# Side-chain swaps in a nanobody against a GntR family regulator

The target is a GntR family transcriptional regulator from Bacillota.

Target sequence: MEYIDNIPIYLQIKEILYHKIITHEYELGSQLPSVRQLAVLFSANSNTVQKSLKEMTEEKIIITQRGKGNFVTTDGDVIDRLRSQIVKNTLDETYDKLHALKMNDNEIIASFINYVKERTNYHE

Starting nanobody, numbered sequentially along the chain: QVQLQESGGGLVQAGGSLRLSCAASRSISAFKLINWYRQPPGMQRELVATITSFGTANYADSVKGRFTISRDRARNTVYLQMNSLKPEDTGVYYCNAISWFLATGQSYDYWGQGTQVTVSS

This is the structural model for those sequences.
Amino acid sequence: MEYIDNIPIYLQIKEILYHKIITHEYELGSQLPSVRQLAVLFSANSNTVQKSLKEMTEEKIIITQRGKGNFVTTDGDVIDRLRSQIVKNTLDETYDKLHALKMNDNEIIASFINYVKERTNYHE
Amino acid sequence: QVQLQESGGGLVQAGGSLRLSCAASRSISAFKLINWYRQPPGMQRELVATITSFGTANYADSVKGRFTISRDRARNTVYLQMNSLKPEDTGVYYCNAISWFLATGQSYDYWGQGTQVTVSS
């Protein structure tokens, strides 16, 4: 597992789990691997994994069922908000990079429209 | 470029309260983590509080129960509410905003210029 230096590992584990959930690797209402299994998967100690899961429970993305483990929420609205937040973060990063190249807002909009049209036509 | 501007510092008596603000030039949704640090006189900068993009907060032990970090997406601002202030809370308070992308391995962090908090007895 490759982690970014100077970013707490538990936050990076949360991000990995977010992506697995929004891409349906872990479906709504499904059971997550155990804390021990996740610790092996992420090459992290169990306390770090537990902190990640605790925070995701506070965020209502994960539901802990005593004696049964951790589950992805059944609340699709929560997952829709998670996906929207991740998309927003990506757009903001891209926007900042394009602004650093001195593109104004109109140029950015036109570039995205043209890019999407080209990709759509390419796949046909 | 992203710019962070702190405000709300000042002189306050022990037991008093202050609210620090950190305003960002772009949406605070671009940051996965926003921190408050402080640098007491003659000491190293230390972490005070964190808040994630989903609103989960963590605090240094020395401020738990007295300080609250929060964010206001409508005003594009992160706050640090500081209650029951002590002389030991004196220092320059810095806003720090971080984003990272696991797929590229890139990370970015941004710092404000700081705001002075002085707590007198």
């Amino acid at each position: 597992m490759e982690y970014i230096d100077n970013i707490p590992i538990y936050l990076q584990i949360k991000e990995i789990l977010y992506h697995k959930i929004i891409t349906h690797e872990y479906e709504l209402g499904s059971q997550l691997p155990s804390v021990r299994q996740l610790a092996v998967l992420f090459s992290a100690n169990s306390n770090t994994v537990q902190k990640s899961l605790k925070e995701m429970t506070e965020e209502k993305i994960i539901i802990t069922q005593r004696g049964k483990g951790n589950f992805v929420t059944t609340d699709g609205d929560v997952i829709d908000r998670l996906r929207s937040q991740i998309v927003k973060n990506t757009l903001d990063e891209t926007y900042d990079k394009l602004h650093a190249l001195k593109m104004n807002d109109n140029e950015i909009i036109a570039s995205f429209i043209n890019y999407v049209k080209e990709r759509t036509n390419y796949h046909e | 470029q992203v710019q962070l501007q702190e405000s709300g510092g000042g002189l306050v008596q022990a037991g008093g309260s202050l609210r620090l603000s950190c305003a960002a030039s772009r949406s605070i949704s671009a940051f996965k983590l926003i921190n408050w640090y402080r640098q007491p006189p003659g000491m190293q900068r230390e972490l005070v509080a964190t808040i994630t993009s989903f609103g989960t907060a963590n605090y240094a032990d020395s401020v738990k129960g007295r300080f609250t970090i929060s964010r206001d997406r409508a005003r594009n601002t992160v706050y640090l509410q500081m209650n029951s202030l002590k002389p030991e809370d004196t220092g320059v308070y810095y806003c720090n905003a971080i984003s990272w992308f696991l797929a590229t391995g890139q990370s970015y962090d941004y710092w404000g210029q700081g705001t002075q908090v002085t707590v007198s007895s």

All structures and effects on binding described here are computed estimates, presumably reasonable but never measured.

## Thr56→Phe and Gln106→Ser

With Thr56→Phe in the binder's CDR2 and Gln106→Ser in its CDR3, the predicted complex seems more loosely bound. Thr56 donates a hydrogen bond to target Glu59, whereas phenylalanine lies against target Glu55, Glu58 and Glu59 with no polar group to offer. That may be the cost, although shortening Gln106 also removes faint contacts with target Glu93 and Lys97. The starting sequence remains the running best.

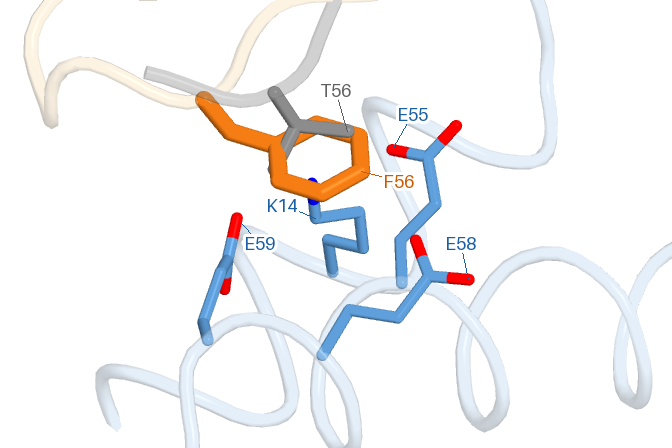
Thr56→Phe beside target Glu55, Glu58 and Glu59, with the old side chain gray, the new one orange and target residues blue. In every panel, a dashed line is a polar contact in that particular model; the text counts only contacts that most of the models share.

## Arg26→Tyr and Leu102→Ser

Pairing Arg26→Tyr with Leu102→Ser is likely a large setback for predicted binding. Arg26 in CDR1 only grazes target Asp96, but Leu102 in CDR3 nestles among target Ile4, Gln12, Glu15 and Ile16. The design cannot be placed reliably, plausibly because small, polar serine leaves that partly hydrophobic site unfilled.

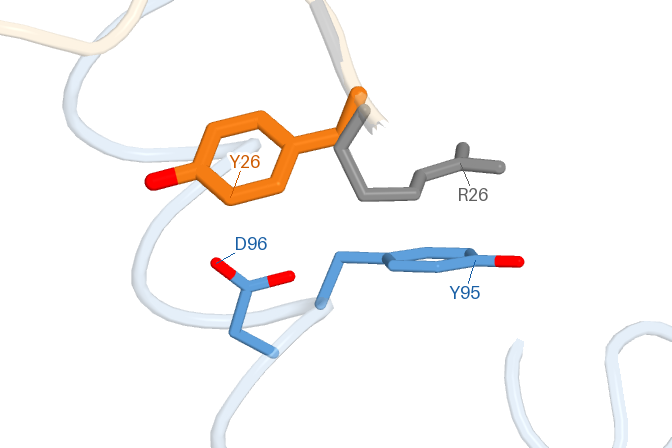
Arg26→Tyr overlaid on the earlier pose, near target Tyr95 and Asp96.

## Phe54→Leu and Trp100→Leu

What Phe54→Leu and Trp100→Leu do to modelled binding is weaken it greatly. Phe54 in CDR2 rests against target Tyr18, Glu59, Leu82 and Gln85. Trp100 in CDR3 covers target Ile4, Ile7 and Leu11 and hydrogen-bonds to Glu15. Leucines offer less surface and no side-chain donor, which may explain why no dependable binding mode emerges.

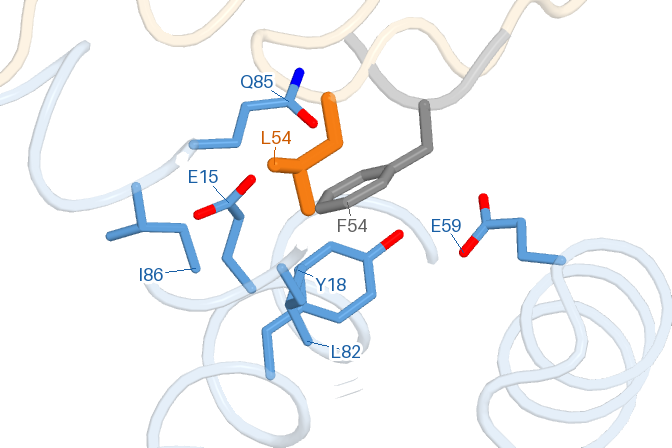
Phe54→Leu among target Tyr18, Glu59, Leu82 and Gln85.

## Thr56→Asn and Phe101→Leu

Judged against the running best, the predicted hold of the Thr56→Asn, Phe101→Leu design is neither clearly firmer nor looser. Asn56 keeps the hydrogen bond to target Glu59 and adds another to Lys14. In CDR3, Leu101 merely brushes target Glu93, where phenylalanine sits snugly. Gain and loss may cancel, and neither swap is retained.

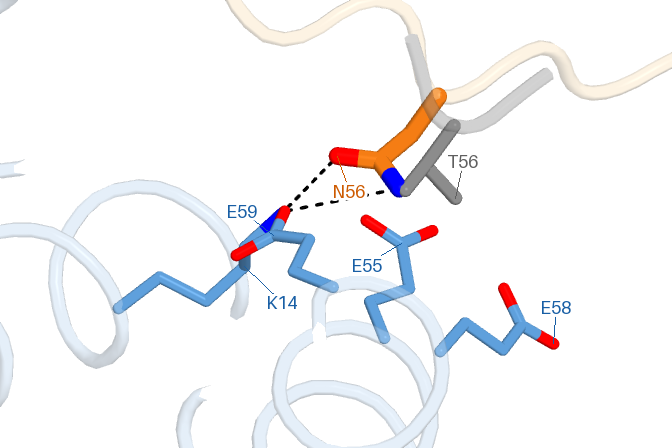
Thr56→Asn beside target Lys14, Glu55 and Glu59.

## Thr56→Lys and Asn58→Tyr

Engagement of the target by the Thr56→Lys, Asn58→Tyr design is predicted to wane. In CDR2, Tyr58 takes over the hydrogen bond to target Glu59, but asparagine's bond to target Glu55 disappears. Lys56 meets Glu59 without forming a salt bridge, so its charge may be poorly compensated despite the acidic surroundings.

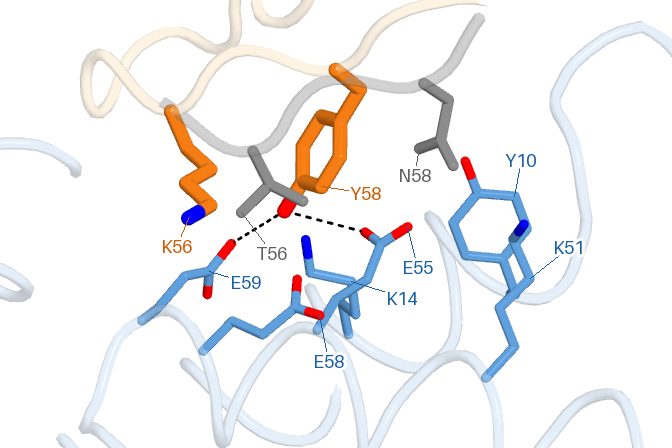
Asn58→Tyr and Thr56→Lys near target Lys51, Glu55 and Glu59.

## Ser53→Gln and Trp100→Val

In the Ser53→Gln, Trp100→Val design, computed recognition of the target is far poorer than in the running best, and the binder's placement is uncertain. Ser53 in CDR2 only skims target Gln85, so suspicion falls on Val100, which probably cannot span target Ile4, Ile7 and Leu11 and has no side-chain donor for Glu15.

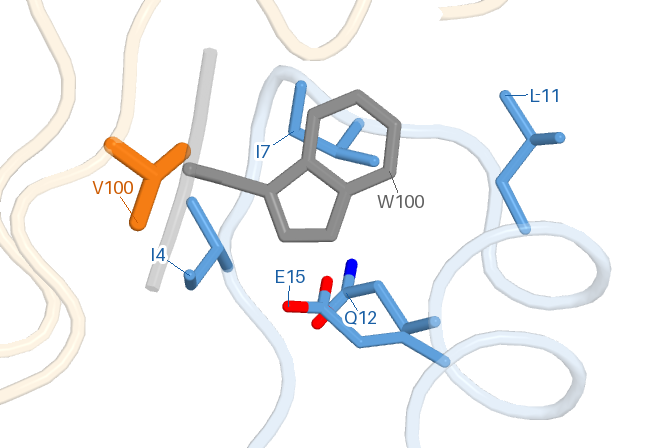
Trp100→Val against target Ile4, Ile7, Leu11 and Glu15.

## Leu33→Phe and Leu102→Gln

With Leu33→Phe and Leu102→Gln, the modelled complex seems more loosely bound. Leu33 in CDR1 touches target Leu11, while phenylalanine also spreads onto Ile4, Ile7, Gln12 and Glu15. Gln102 leaves the leucine's site for target His19. The binder shifts and CDR2 loses its contacts with target Glu55, suggesting that extra local packing need not compensate for disruption elsewhere.

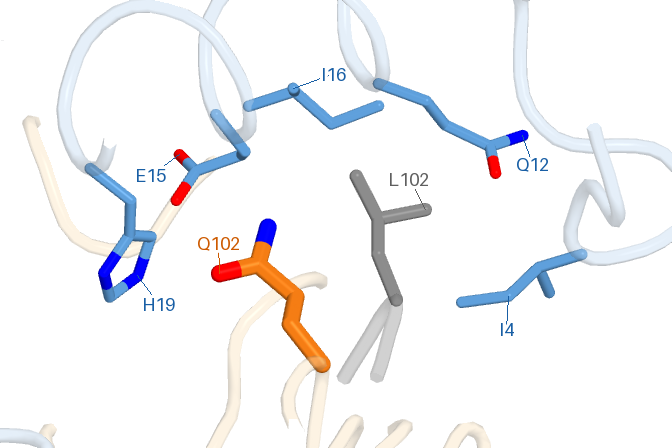
Leu102→Gln near target Gln12, Glu15, Ile16 and His19.

## Phe54→Trp and Phe101→Arg

Combining Phe54→Trp and Phe101→Arg is likely a wash for predicted binding. Trp54 keeps contact with target Tyr18, Leu82 and Gln85 but loses Glu59. Arg101 forms a salt bridge with target Glu93, an attraction perhaps offset by nearby target Lys97. Neither swap is kept.

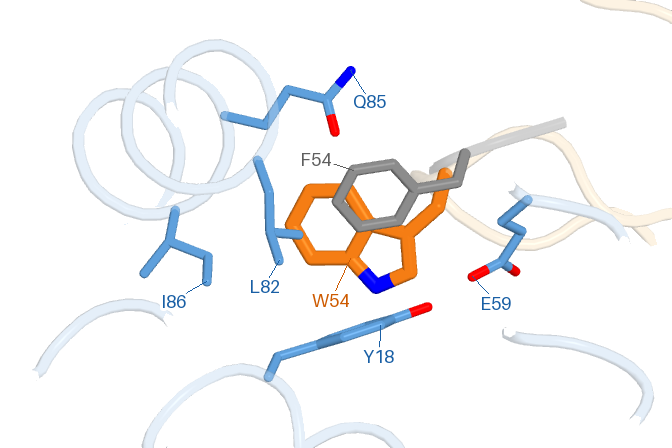
Phe54→Trp among target Tyr18, Leu82 and Gln85.

## Leu33→Met and Leu102→Phe

The computed effect of Leu33→Met and Leu102→Phe is to weaken binding sharply, leaving no trustworthy arrangement of the complex. Both replacements remain hydrophobic, so shape may be the problem, either for methionine at target Leu11 or for a rigid ring between target Ile4 and Ile16.

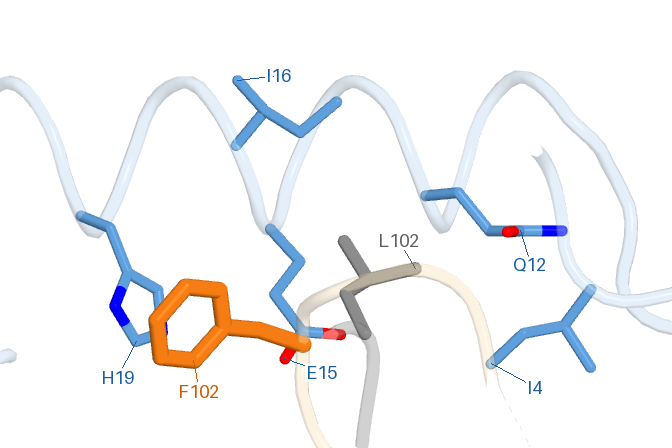
Leu102→Phe overlaid on the earlier pose, near target Ile4, Gln12, Glu15 and Ile16.

## Ser27→Asp and Leu102→Tyr

Against the running best, the Ser27→Asp, Leu102→Tyr design has a looser predicted hold. In CDR1, Asp27 turns a glancing contact with target Lys88 into a salt bridge. Of the leucine's target partners, however, Tyr102 retains only Ile16, and binder Trp100 loses its hydrogen bond to target Glu15. The bulky ring probably fits poorly.

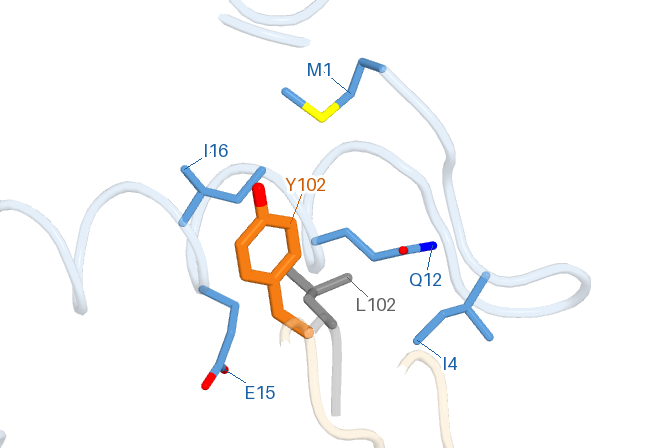
Leu102→Tyr near target Ile4, Glu15 and Ile16.

## Phe54→Arg and Trp100→Ile

Modelled engagement by the Phe54→Arg, Trp100→Ile design falls steeply, and its position on the target is unresolved. Arginine would bring charge beside target Tyr18 and Leu82, while isoleucine lacks the indole's breadth and its donor for target Glu15. The latter loss echoes the other aliphatic swaps at position 100, though either change could contribute.

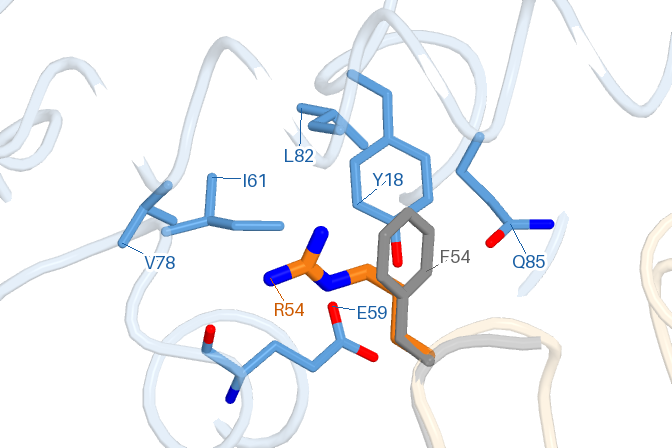
Phe54→Arg overlaid on the earlier pose, near target Tyr18, Glu59 and Leu82.

## Leu102→Lys and Ser107→Glu

In the Leu102→Lys, Ser107→Glu design, predicted recognition is much poorer than in the running best, with no reliable geometry to inspect. Both CDR3 swaps introduce charge near target Ile4, which Leu102 contacts closely and Ser107 lightly. Stripping water from charged groups beside a nonpolar surface is probably costly.

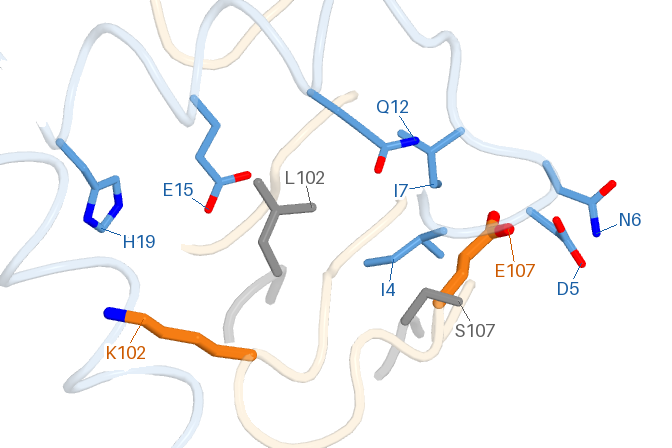
Leu102→Lys and Ser107→Glu overlaid on the earlier pose, near target Ile4, Asn6, Ile7 and Glu15.

## Ser53→Asn and Phe101→Ser

With Ser53→Asn and Phe101→Ser, the predicted complex seems more tightly bound, and this design becomes the running best. Asn53 lightly touches target Asn89 as well as Gln85, while Ser101 gives up the ring's contact with target Glu93. These local changes explain little. The benefit may lie in new hydrogen bonds from binder Ser29, Asn58 and Ser107 to target Asn89, Lys51 and Asn6, respectively.

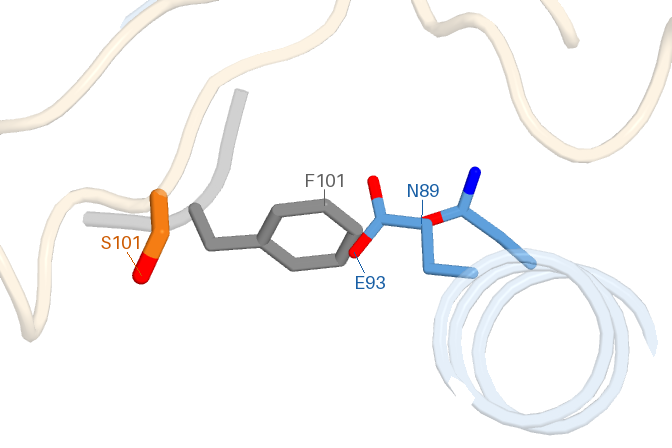
Phe101→Ser beside target Asn89 and Glu93.

## Ser27→Lys and Phe54→Trp

Adding Ser27→Lys and Phe54→Trp is expected to be roughly a wash. Lys27 forfeits the hydrogen bond that serine now makes to target Asp92. Trp54 exchanges target Tyr18 and Ile86 for Glu59, Ile61 and Arg81, apparently moving its contacts without improving them. The running best is unchanged.

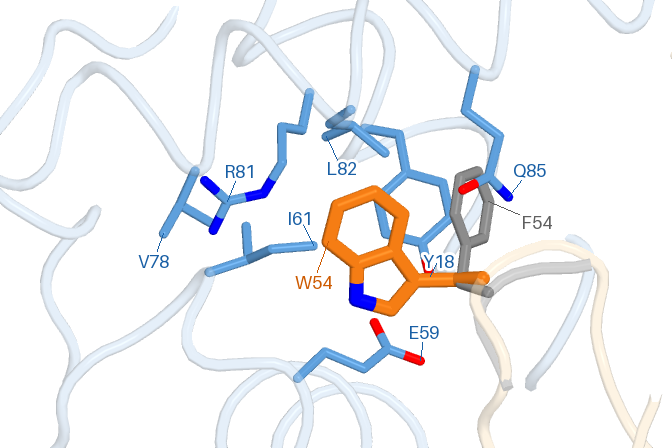
Phe54→Trp among target Tyr18, Ile61, Arg81 and Leu82.

## Asn58→Ala and Trp100→Tyr

What Asn58→Ala and Trp100→Tyr do to predicted binding is weaken it severely, with no convincing fit to the target. Alanine cannot reproduce asparagine's hydrogen bonds to target Lys51 and Glu55. Tyrosine is aromatic and a donor, yet may lack the shape to cover target Ile4, Ile7 and Leu11 while reaching Glu15. The two effects cannot be separated.

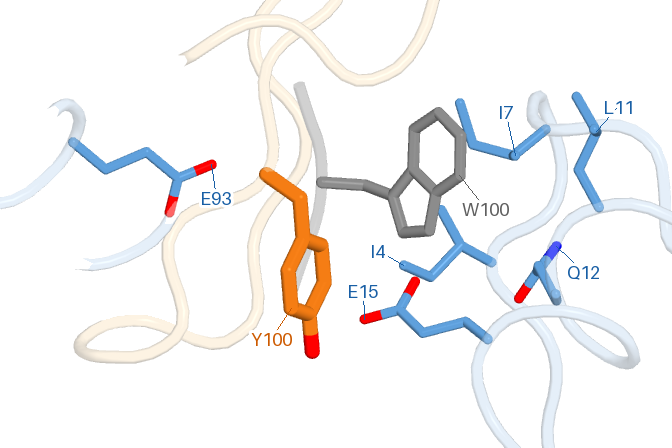
Trp100→Tyr overlaid on the earlier pose, near target Ile4, Ile7, Leu11 and Glu15.

## Ser27→Glu and Leu102→Gln

Judged against the running best, the modelled hold of the Ser27→Glu, Leu102→Gln design is looser. Glu27 loses the hydrogen bond to target Asp92, possibly through repulsion, and finds no lasting partner. Gln102 hydrogen-bonds to target Gln12 and still meets Ile16, but releases Ile4 and Glu15, so a polar bond seems a poor substitute for leucine's packing.

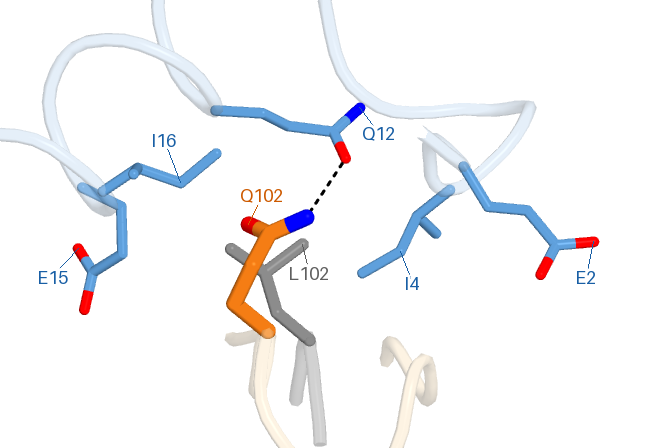
Leu102→Gln among target Ile4, Gln12, Glu15 and Ile16.

## Phe54→Val and Thr56→Phe

Engagement by the Phe54→Val, Thr56→Phe design is predicted to intensify, and both swaps are carried forward. The smaller Val54 preserves contact with target Tyr18, Leu82, Gln85 and Ile86. Phe56 sacrifices the hydrogen bond to target Glu59 but lies against that residue and Ile61. When paired with Gln106→Ser, the same ring meets only glutamates and the design fares worse. Valine may give it room to reach a hydrophobic partner, although the designs also differ elsewhere.

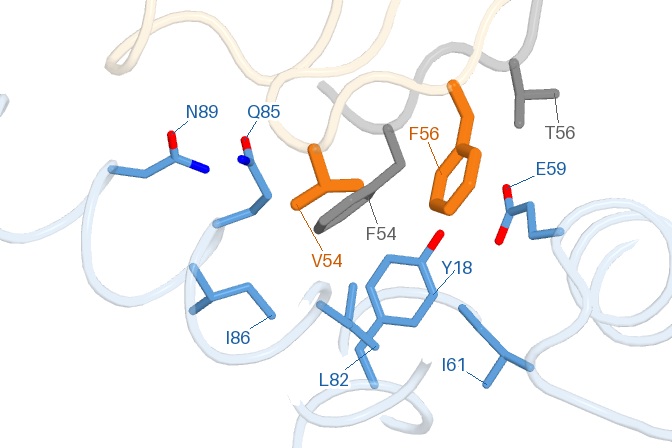
Phe54→Val and Thr56→Phe among target Tyr18, Glu59, Ile61 and Leu82.

## Gly105→Leu and Asp109→Ser

In the Gly105→Leu, Asp109→Ser design, computed recognition improves over the running best, and both CDR3 swaps are kept. Glycine scarcely reaches target Ile4, whereas leucine settles against Glu2 and Ile4. Binder Asn53 also gains a hydrogen bond to target Asn89. Position 109 has no persistent target contact before or after, making leucine the likelier contributor, though removing a negative charge near an acidic target could help.

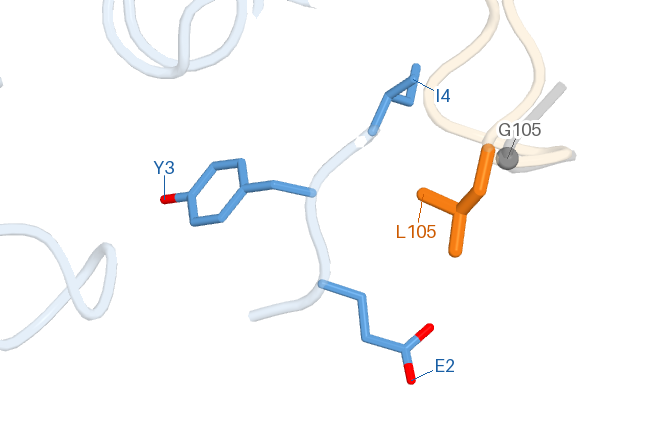
Gly105→Leu beside target Glu2, Tyr3 and Ile4.

## What the target wants from a binder

The best design carries Ser53→Asn, Phe54→Val, Thr56→Phe, Phe101→Ser, Gly105→Leu and Asp109→Ser. It is predicted to bind far better than the start, with a confidently modelled interface.

Final sequence: QVQLQESGGGLVQAGGSLRLSCAASRSISAFKLINWYRQPPGMQRELVATITNVGFANYADSVKGRFTISRDRARNTVYLQMNSLKPEDTGVYYCNAISWSLATLQSYSYWGQGTQVTVSS

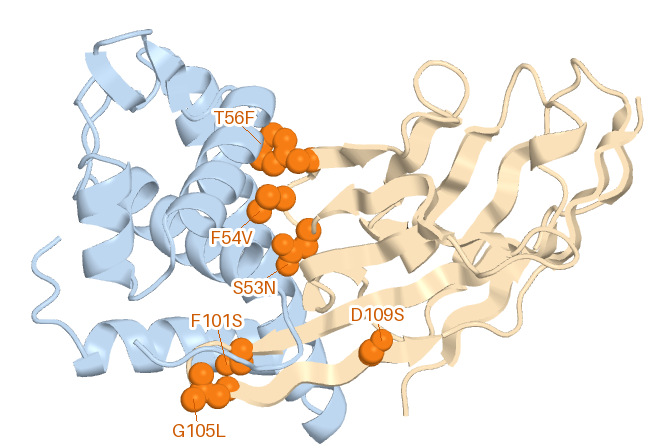
The whole final complex, with the target pale blue, the binder pale orange and side chains that differ from the start as orange spheres.

The predictions favor a binder that covers the target's nonpolar N-terminal surface with closely fitting side chains. Binder Trp100 supplies a broad ring over target Ile4, Ile7 and Leu11 and a donor for Glu15, while Leu102 fits between target Ile4 and Ile16. Every design replacing either fares worse, though always alongside a second swap. Binder Leu33 and Leu105 extend this cover, and Lys32 forms a salt bridge with target Glu15.

In CDR2, they favor compact, hydrophobic Val54 against target Tyr18, Leu82 and Ile86, together with aromatic Phe56 reaching Ile61. Polar binder residues Ser29, Asn53, Arg71 and Arg73 serve the target's Gln85, Asn89 and Asp92 patch, and a small serine suffices at position 101.

The predictions argue against shrinking Trp100 and against polar, charged or aromatic replacements for Leu102. Designs with extra bulk at position 54 or added charge at 27, 56 or 101 show no predicted gain, even where a new salt bridge forms.